Designing a minibinder against an antibiotic biosynthesis monooxygenase

The target is an antibiotic biosynthesis monooxygenase from Actinomycetota, or possibly one domain of it: MVPVVNLQLRKHNKSTSKRKGVVMILEIASVEIQSDKHAEFEVAIKRAVDTILVKAKGFISFELQHGIEKADRITLLIRWETLDDHMVAFRQSDQYTKWREIIEPYFASTPQVDHWNQIFTA

The starting design is a 78-residue minibinder: QFWLTAKEQRILHRVAEREVRRAARRGRGRSSRQRQQQVQQVVRQVQREIRRQSGRRVSSEQLRRDVELFLAYVRQQQ

Predicted complex (target, then binder):
Amino acid sequence: MVPVVNLQLRKHNKSTSKRKGVVMILEIASVEIQSDKHAEFEVAIKRAVDTILVKAKGFISFELQHGIEKADRITLLIRWETLDDHMVAFRQSDQYTKWREIIEPYFASTPQVDHWNQIFTA
Amino acid sequence: QFWLTAKEQRILHRVAEREVRRAARRGRGRSSRQRQQQVQQVVRQVQREIRRQSGRRVSSEQLRRDVELFLAYVRQQQ
């Protein structure tokens, strides 16, 4: 039996589907919403999640967060099975085009997108 | 427009792959300056290709973050 940690965790770690346990990728997308459009945005993005995002390959979960320090700031937290599921399968698909068309009209800034590996939860 | 379309992201992905491969063959892309130059090169190439294919003009600001994201992604795959 070969320990998973001994399988090149640091040097050869690639985003793959063959990791020990479920190792999700967290996408964090932050954007400002037009000040008078928050209610409309929330309705639109809920519909976009329910009709598009939940059907995407590798989609795990979605959270919408409203900023406290900057009231127009919204953050999407989206968990994917793999980085490729977001970066290739979703972002380069017709589903993504429809997703963008629904939510982009409400934006007041360019989204900032990053991906994160979870280290632990408590 | 704040996000690239799916088709435009496929263009970006291909350009990023080519650039990372080219830089690796030449031993480049290791310094912060070289990485910034790489981003600028890819932004311009993607802008040209998007305009050629669809006529759409995409600003450097709009592209830069996605270019950085795709370059990092492609480097991870190498």

The site includes a helical stretch of the target from Leu83 to Glu104, a loop around Phe107 and a strand carrying Gln112, Val113 and His115. The binder meets it mainly with its N-terminal loop and its first and third helices. Residues numbered 83 or higher here are the target's, and lower numbers are the binder's.

All structures and binding effects are computed with a model, not measured. Each round tests changes on the working design, meaning the best one so far.

The first round changes Leu69 to Phe and Phe70 to Gly in the third helix. Both original residues rest on the target's Met87, and Leu69 also touches Val113 and His115. Is the variant predicted to bind worse than the starting design? Yes, far worse, and it is dropped. The model finds no reliable placement for it. Phe may crowd the space Leu fills, while Gly removes a hydrophobic contact and tends to weaken a helix.

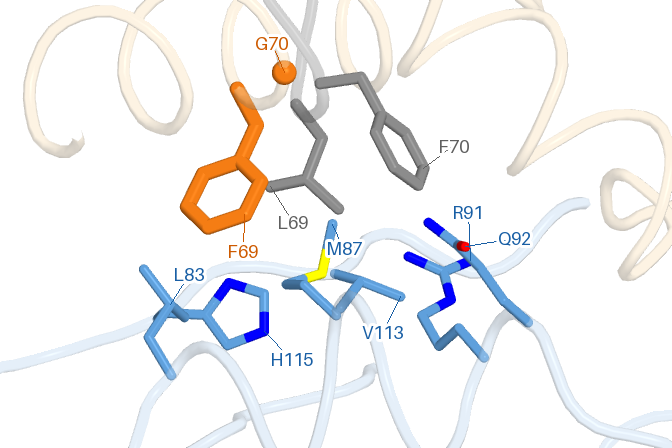
Leu69 to Phe and Phe70 to Gly, with old side chains in gray, new in orange and target residues, including Met87, Val113 and His115, in blue. These views use one predicted model apiece and draw its polar contacts as dashes; the description keeps to bonds found in a majority of the models.

Next, His13 in the first helix hydrogen-bonds to the target's Gln92, and Asp66 in the third forms a salt bridge with Arg91. Does changing His13 to Phe and Asp66 to Tyr reduce predicted affinity? Yes, sharply, so neither stays. The bound arrangement becomes uncertain. Phe cannot make His13's hydrogen bond and Tyr lacks Asp's charge, so either loss could be responsible.

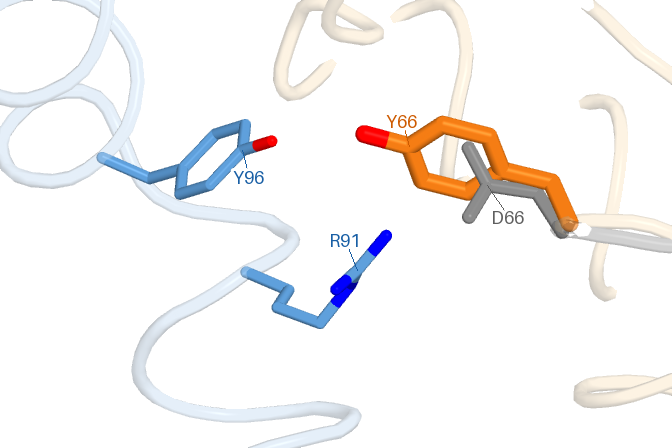
Asp66 to Tyr, laid onto the earlier design's pose, near target Arg91 and Tyr96.

In what direction, if any, would Gln1 to Val and Glu61 to Asp move predicted binding? Gln1 lies against the target's Glu104, while Glu61 in the third helix has no lasting contact. Binding is predicted to stay about level, and the working design stands. Val1 only grazes Arg100 and Glu104, and Asp61 still has no partner, suggesting that neither position contributes much.

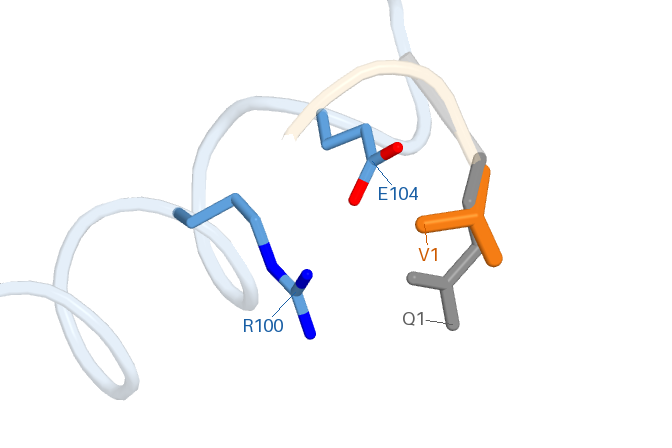
Gln1 to Val beside target Arg100 and Glu104.

Now the N-terminal loop takes Phe2 to Leu and Trp3 to Gly. Phe2 covers the target's Glu104 and Phe107 through Thr110, while Trp3 lies among Tyr96, Trp99, Arg100, Ile103, Phe107 and Pro111. Would the model prefer this variant? Yes, it is predicted to bind better and becomes the working design. Leu2 touches Arg100 and Glu104, Gly3 keeps the backbone hydrogen bonds to both, and Ala6 gains one to Thr97. Much aromatic packing disappears, so the contacts do not fully explain the gain. Smaller residues may let the backbone settle more comfortably.

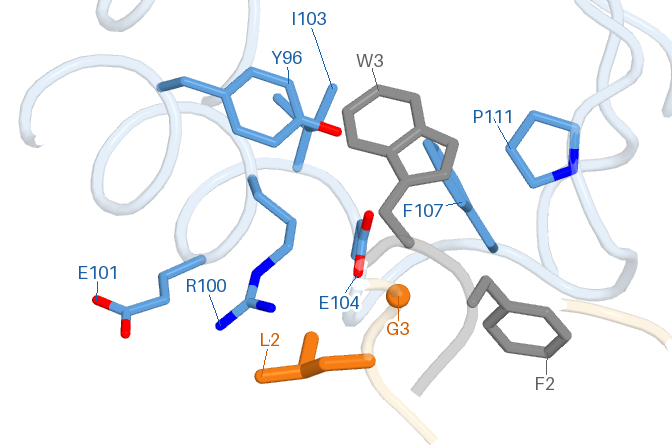
Trp3 to Gly and Phe2 to Leu, with target residues including Tyr96, Arg100, Glu104 and Phe107.

Gln9 in the first helix hydrogen-bonds to the side chain and backbone of the target's Arg91 and leans on Tyr96, while Asp66 pairs with the same arginine. Are Gln9 to Trp and Asp66 to Glu a predicted gain, loss or wash? A large loss, and both are discarded. Glu66 keeps the salt bridge, but Trp9 packs without hydrogen bonding. Leu2 also loses Arg100, and Ala6 its bond to Thr97. Either larger side chain could be upsetting the fit around Arg91.

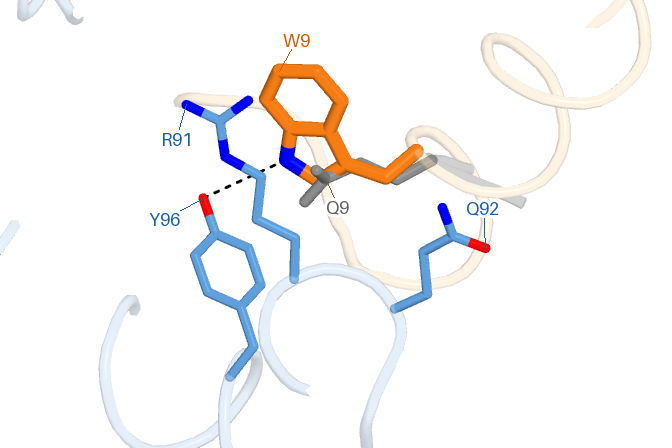
Gln9 to Trp near target Arg91, Gln92 and Tyr96.

The following round changes Thr5 to Gln and Gln9 to Val. Thr5, in the N-terminal loop, only brushes the target's Thr97 and Arg100, whereas Gln9 bonds to Arg91. Is modelled binding worse? Yes, much worse, and the working design is unchanged. Gln5 remains marginal, Val9 sits against Arg91 and Gln92 without hydrogen bonds, and Leu2 loses Arg100. Losing the polar group at position 9 is a plausible cause, though it is not tested alone.

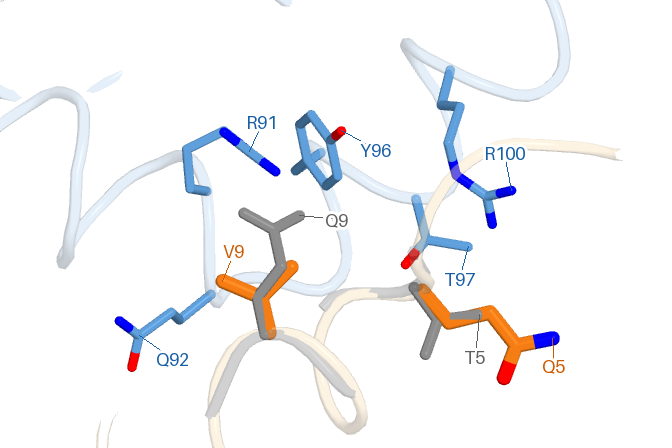
Gln9 to Val and Thr5 to Gln, with target Arg91, Gln92, Tyr96, Thr97 and Arg100.

Leu4 makes a backbone hydrogen bond to the target's Arg100, and His13 bonds to Gln92. Do Leu4 to Glu and His13 to Val lower the expected affinity? Yes, greatly, and they are set aside. Glu4 holds no steady contact and Val13 hardly reaches Gln92. The binder shifts: Thr5 meets Tyr96 and Thr97 and Phe70 meets Arg91, but Leu2 loses its packing and Gly3 its bond to Arg100. The new contacts apparently cannot replace the old ones.

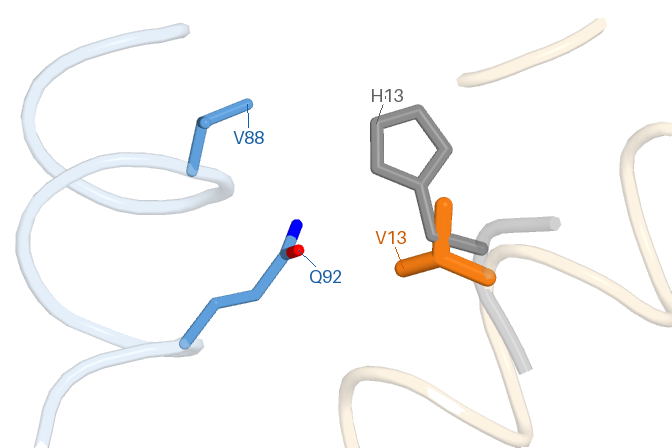
His13 to Val near target Val88 and Gln92.

Which way would Gln41 to Arg and Val58 to Ile move computed binding? Neither Gln41 in the second helix nor Val58 in the following loop keeps contact with the target. The prediction hardly moves, and the pair is not adopted. The replacements also stay off the interface, which probably explains the indifference.

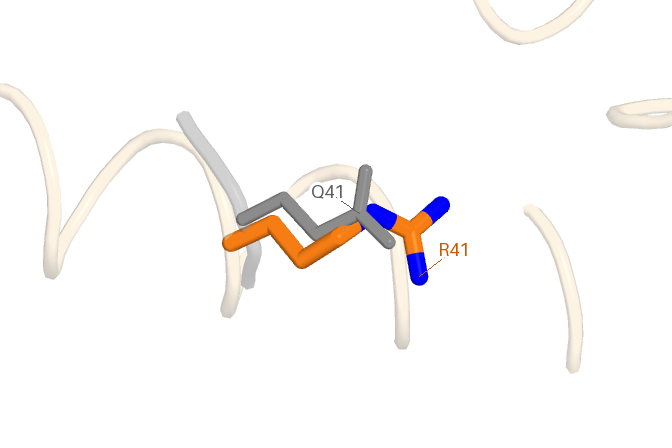
Gln41 to Arg, with no target residue near enough to draw.

Tyr73 in the third helix lies across the target's Leu83, Asp84, Met87 and Val88 and hydrogen-bonds to Asp84. Leu2 touches Arg100 and Glu104. Would a variant with Leu2 to Asn and Tyr73 to Thr be preferred? No, the working design is predicted to bind far better and remains. The variant has no dependable bound structure. Thr is probably too short to cover Tyr's patch, although Asn2 may share the blame.

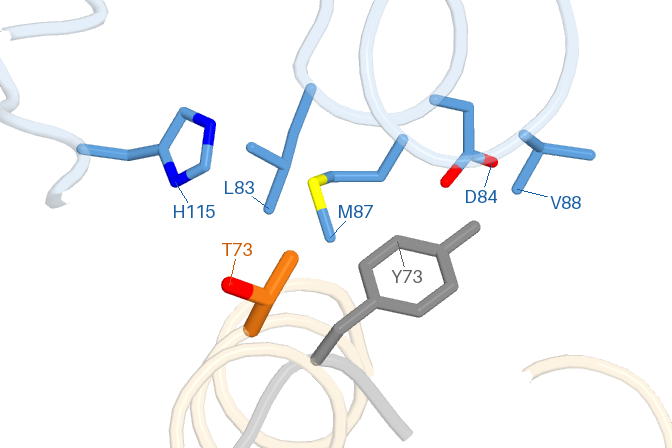
Tyr73 to Thr, with target Leu83, Asp84, Met87, Val88 and His115.

Consider Gln9 to Ser together with Arg65 to His. Gln9 engages the target's Arg91 and Tyr96, and Arg65 in the third helix hydrogen-bonds to Gln112. Is this a gain, loss or wash in predicted binding? A gain, and the variant becomes the working design. Ser9 keeps a hydrogen bond to Arg91, while His65 packs against Gln112 and Val113 and bonds to the Val113 backbone. Phe70 now reaches Arg91. Leu2 and Gly3 lose Arg100, but the binder's Arg56 also ends its close approach to that like charge. The strand contact and reduced repulsion may both help, and neither change can be credited alone.

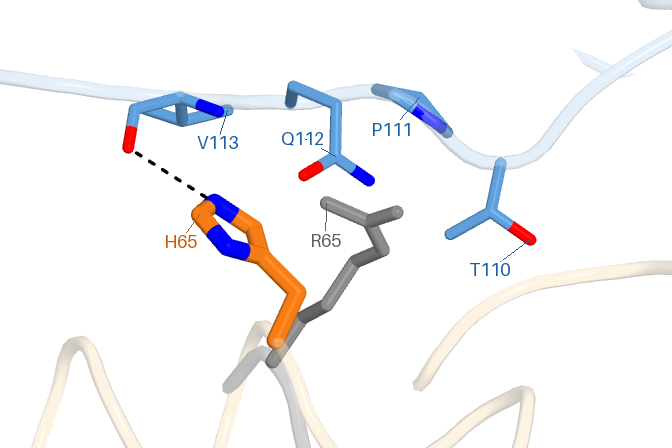
Arg65 to His beside target Thr110, Pro111, Gln112 and Val113.

Leu2 now rests on the target's Glu104, and His13 both touches and bonds to Gln92. Is a variant with Leu2 to Asp and His13 to Trp expected to bind worse? Yes, by a wide margin, so it is rejected. Asp2 scarcely contacts Glu104, which may repel it. Trp13 packs on Val88 and Gln92 but lacks the hydrogen bond, and a new contact between Gln62 and Thr110 evidently does not compensate.

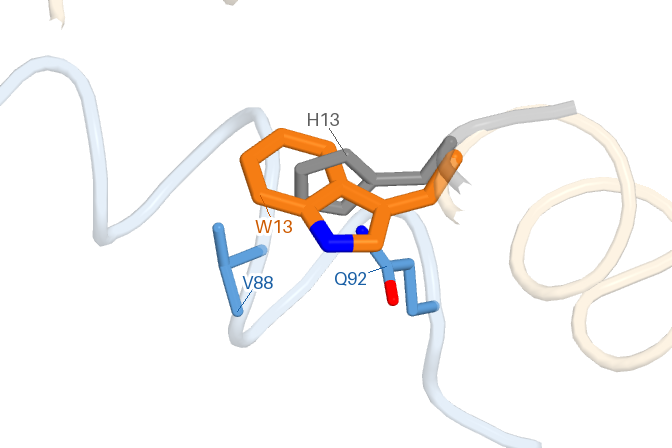
His13 to Trp against target Val88 and Gln92.

Do Asp66 to Glu and Phe70 to Leu reduce predicted affinity? Asp66 pairs with the target's Arg91, and Phe70 lies on Met87 and Arg91. They reduce it heavily and are not kept. The salt bridge survives, but Leu70 only skims Met87, and Ser9 loses its bond to Arg91. Glu66 has now appeared in two badly weakened variants, hinting that length matters along with charge, though it is never tested alone.

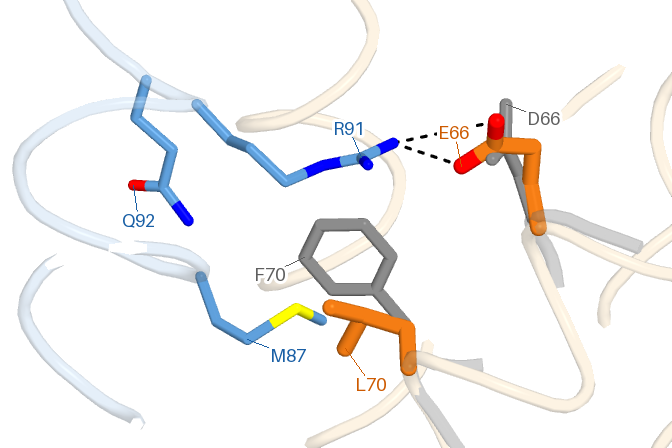
Phe70 to Leu and Asp66 to Glu around target Met87, Arg91 and Gln92.

Arg28 sits in a loop without steady target contact, and Gln76, late in the third helix, just brushes the target's Leu83. Where would Arg28 to Ser and Gln76 to Tyr take modelled binding? It stays about the same, as does the choice of working design. Ser28 finds no partner, Tyr76 packs on Leu83, Gln77 bonds to Asp84, and Gly3 regains Arg100. These additions at the edges seem to count for little.

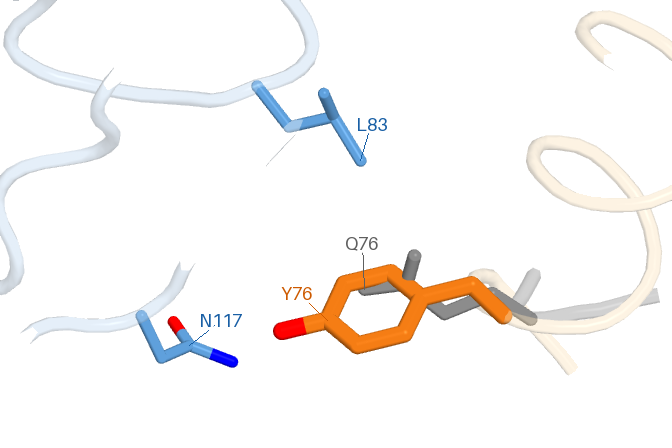
Gln76 to Tyr near target Leu83 and Asn117.

Another round pairs Arg10 to Lys with Gln76 to Tyr. Arg10 in the first helix packs on the target's Gln92 and bonds to its backbone, while Gln76 grazes Leu83. Would this variant be preferred? No, neither design is predicted to bind clearly better, so it is not taken up. Lys10 keeps the packing without the bond, and the Tyr76 and Gln77 contacts recur. The lost bond may be dispensable, or offset by those additions.

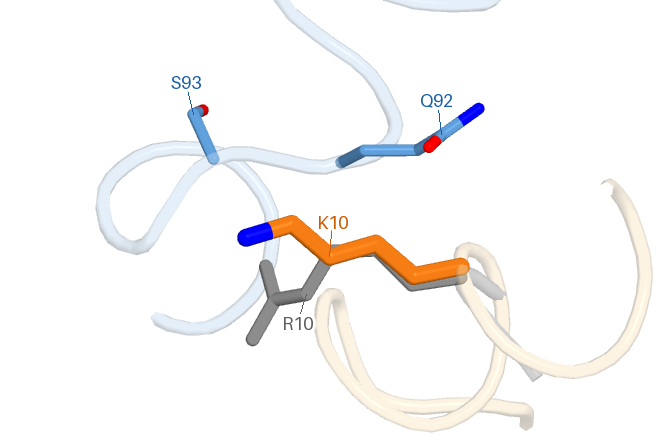
Arg10 to Lys beside target Gln92 and Ser93.

Ser9 bonds to the target's Arg91, and Gln76 sits at the fringe of Leu83. Are Ser9 to Asn and Gln76 to Tyr a computed gain, loss or wash? A wash, leaving the working design in place. Asn9 packs on Arg91 and bonds to its backbone, while Tyr76 and Gln77 again reach Leu83 and Asp84. Position 9 appears to accept different polar side chains that engage Arg91.

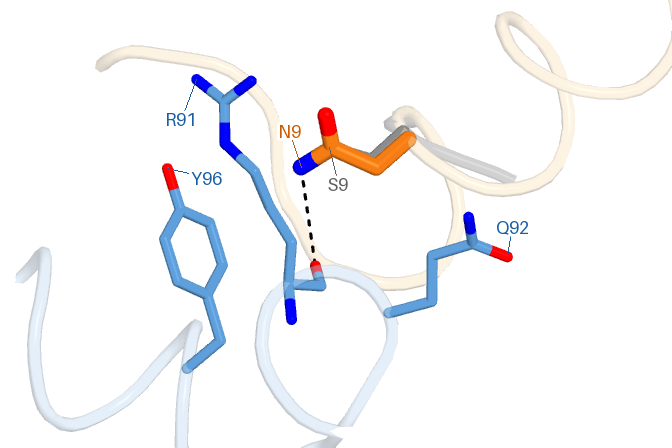
Ser9 to Asn, with target Arg91, Gln92 and Tyr96.

Is predicted binding worse with Leu69 to Tyr and Phe70 to Asp? Leu69 contacts the target's Met87, Val113 and His115, and Phe70 contacts Met87 and Arg91. Yes, far worse, and both are abandoned. The model cannot place the variant with confidence. Tyr may be too bulky here, and Asp would put a charge against hydrophobic Met87.

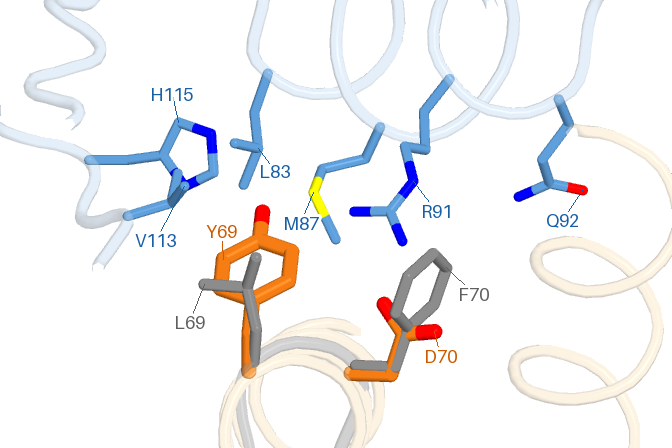
Leu69 to Tyr and Phe70 to Asp, laid onto the earlier design's pose, with target residues including Met87, Arg91, Val113 and His115.

Now take Leu2 to His and Leu69 to Ala. Leu2 touches the target's Glu104, and Leu69 spans Met87, Val113 and His115. Does expected affinity fall? Yes, it falls, so the working design holds. His2 makes backbone bonds to Arg100 and Glu104 and reaches Phe107, Ser109 and Thr110, and His65 gains a bond to Asp114. However, Ala69 hardly meets Met87, Gly3 loses Glu104, and Ala6 loses Ser93 and Thr97. The lost packing at position 69 may outweigh the added loop contacts.

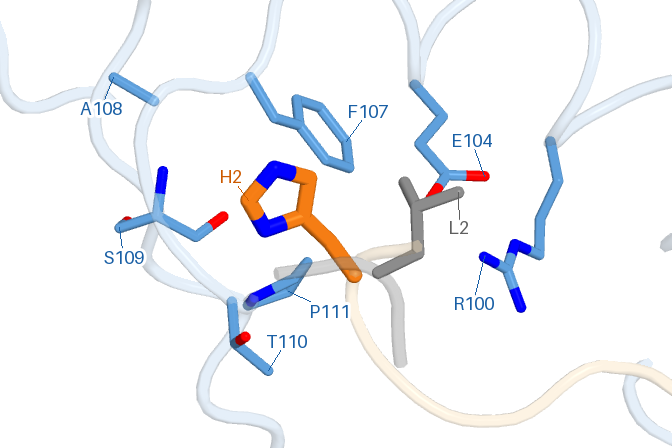
Leu2 to His, with the old binder laid onto the new pose, near target residues including Arg100, Glu104, Phe107 and Ser109.

Ser9 bonds to the target's Arg91, and Arg10 to the Gln92 backbone. In what direction would Ser9 to Asn and Arg10 to Lys move predicted binding? It stays roughly where it is, and neither is carried forward. Asn9 bonds to both the side chain and backbone of Arg91, while Lys10 only packs on Gln92. Both conservative swaps appear tolerated, as they did alongside Tyr76.

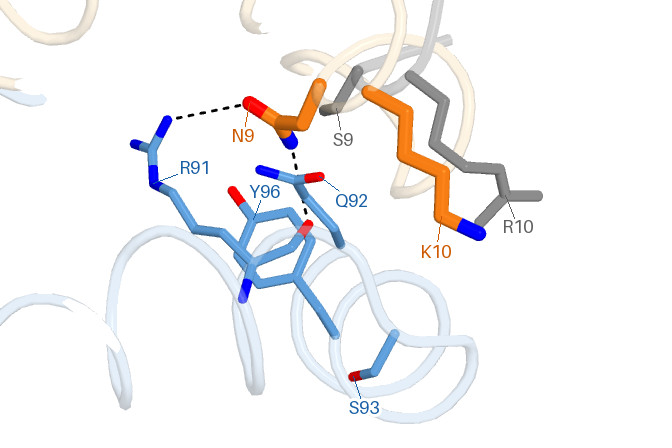
Ser9 to Asn and Arg10 to Lys, with target Arg91, Gln92, Ser93 and Tyr96.

The best design overall carries Phe2 to Leu, Trp3 to Gly, Gln9 to Ser and Arg65 to His. It is predicted to bind better than the start, with a confidently modelled interface: QLGLTAKESRILHRVAEREVRRAARRGRGRSSRQRQQQVQQVVRQVQREIRRQSGRRVSSEQLRHDVELFLAYVRQQQ

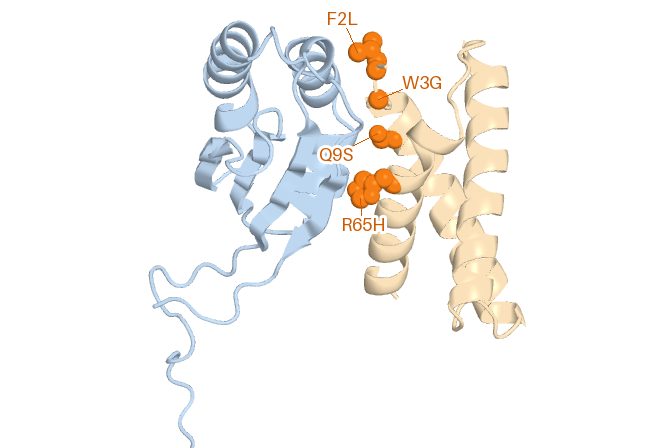
The final complex, with the target pale blue, the binder pale orange and the side chains that differ from the start as orange spheres.

Because changes came in pairs, the preferences at single positions are inferences. The predictions favor a third helix that covers the target's Met87 and its neighbors, with medium-sized hydrophobic Leu at 69, aromatic Phe at 70, and Tyr at 73 to pack and bond to Asp84. They favor polar partners for Arg91 and Gln92: short, acidic Asp at 66, Ser or Asn at 9, Arg or Lys at 10, and His at 13. His65 against the target's strand, adopted with Ser9, also suits the model, as does a slimmer N-terminal loop with Leu2 and Gly3 at Glu104.

The predictions argue against shrinking or enlarging the residues over Met87, putting hydrophobic side chains at 9 or 13, lengthening Asp66, or placing an acid beside Glu104. Extra contact near Leu83 and changes away from the interface bring no clear predicted benefit.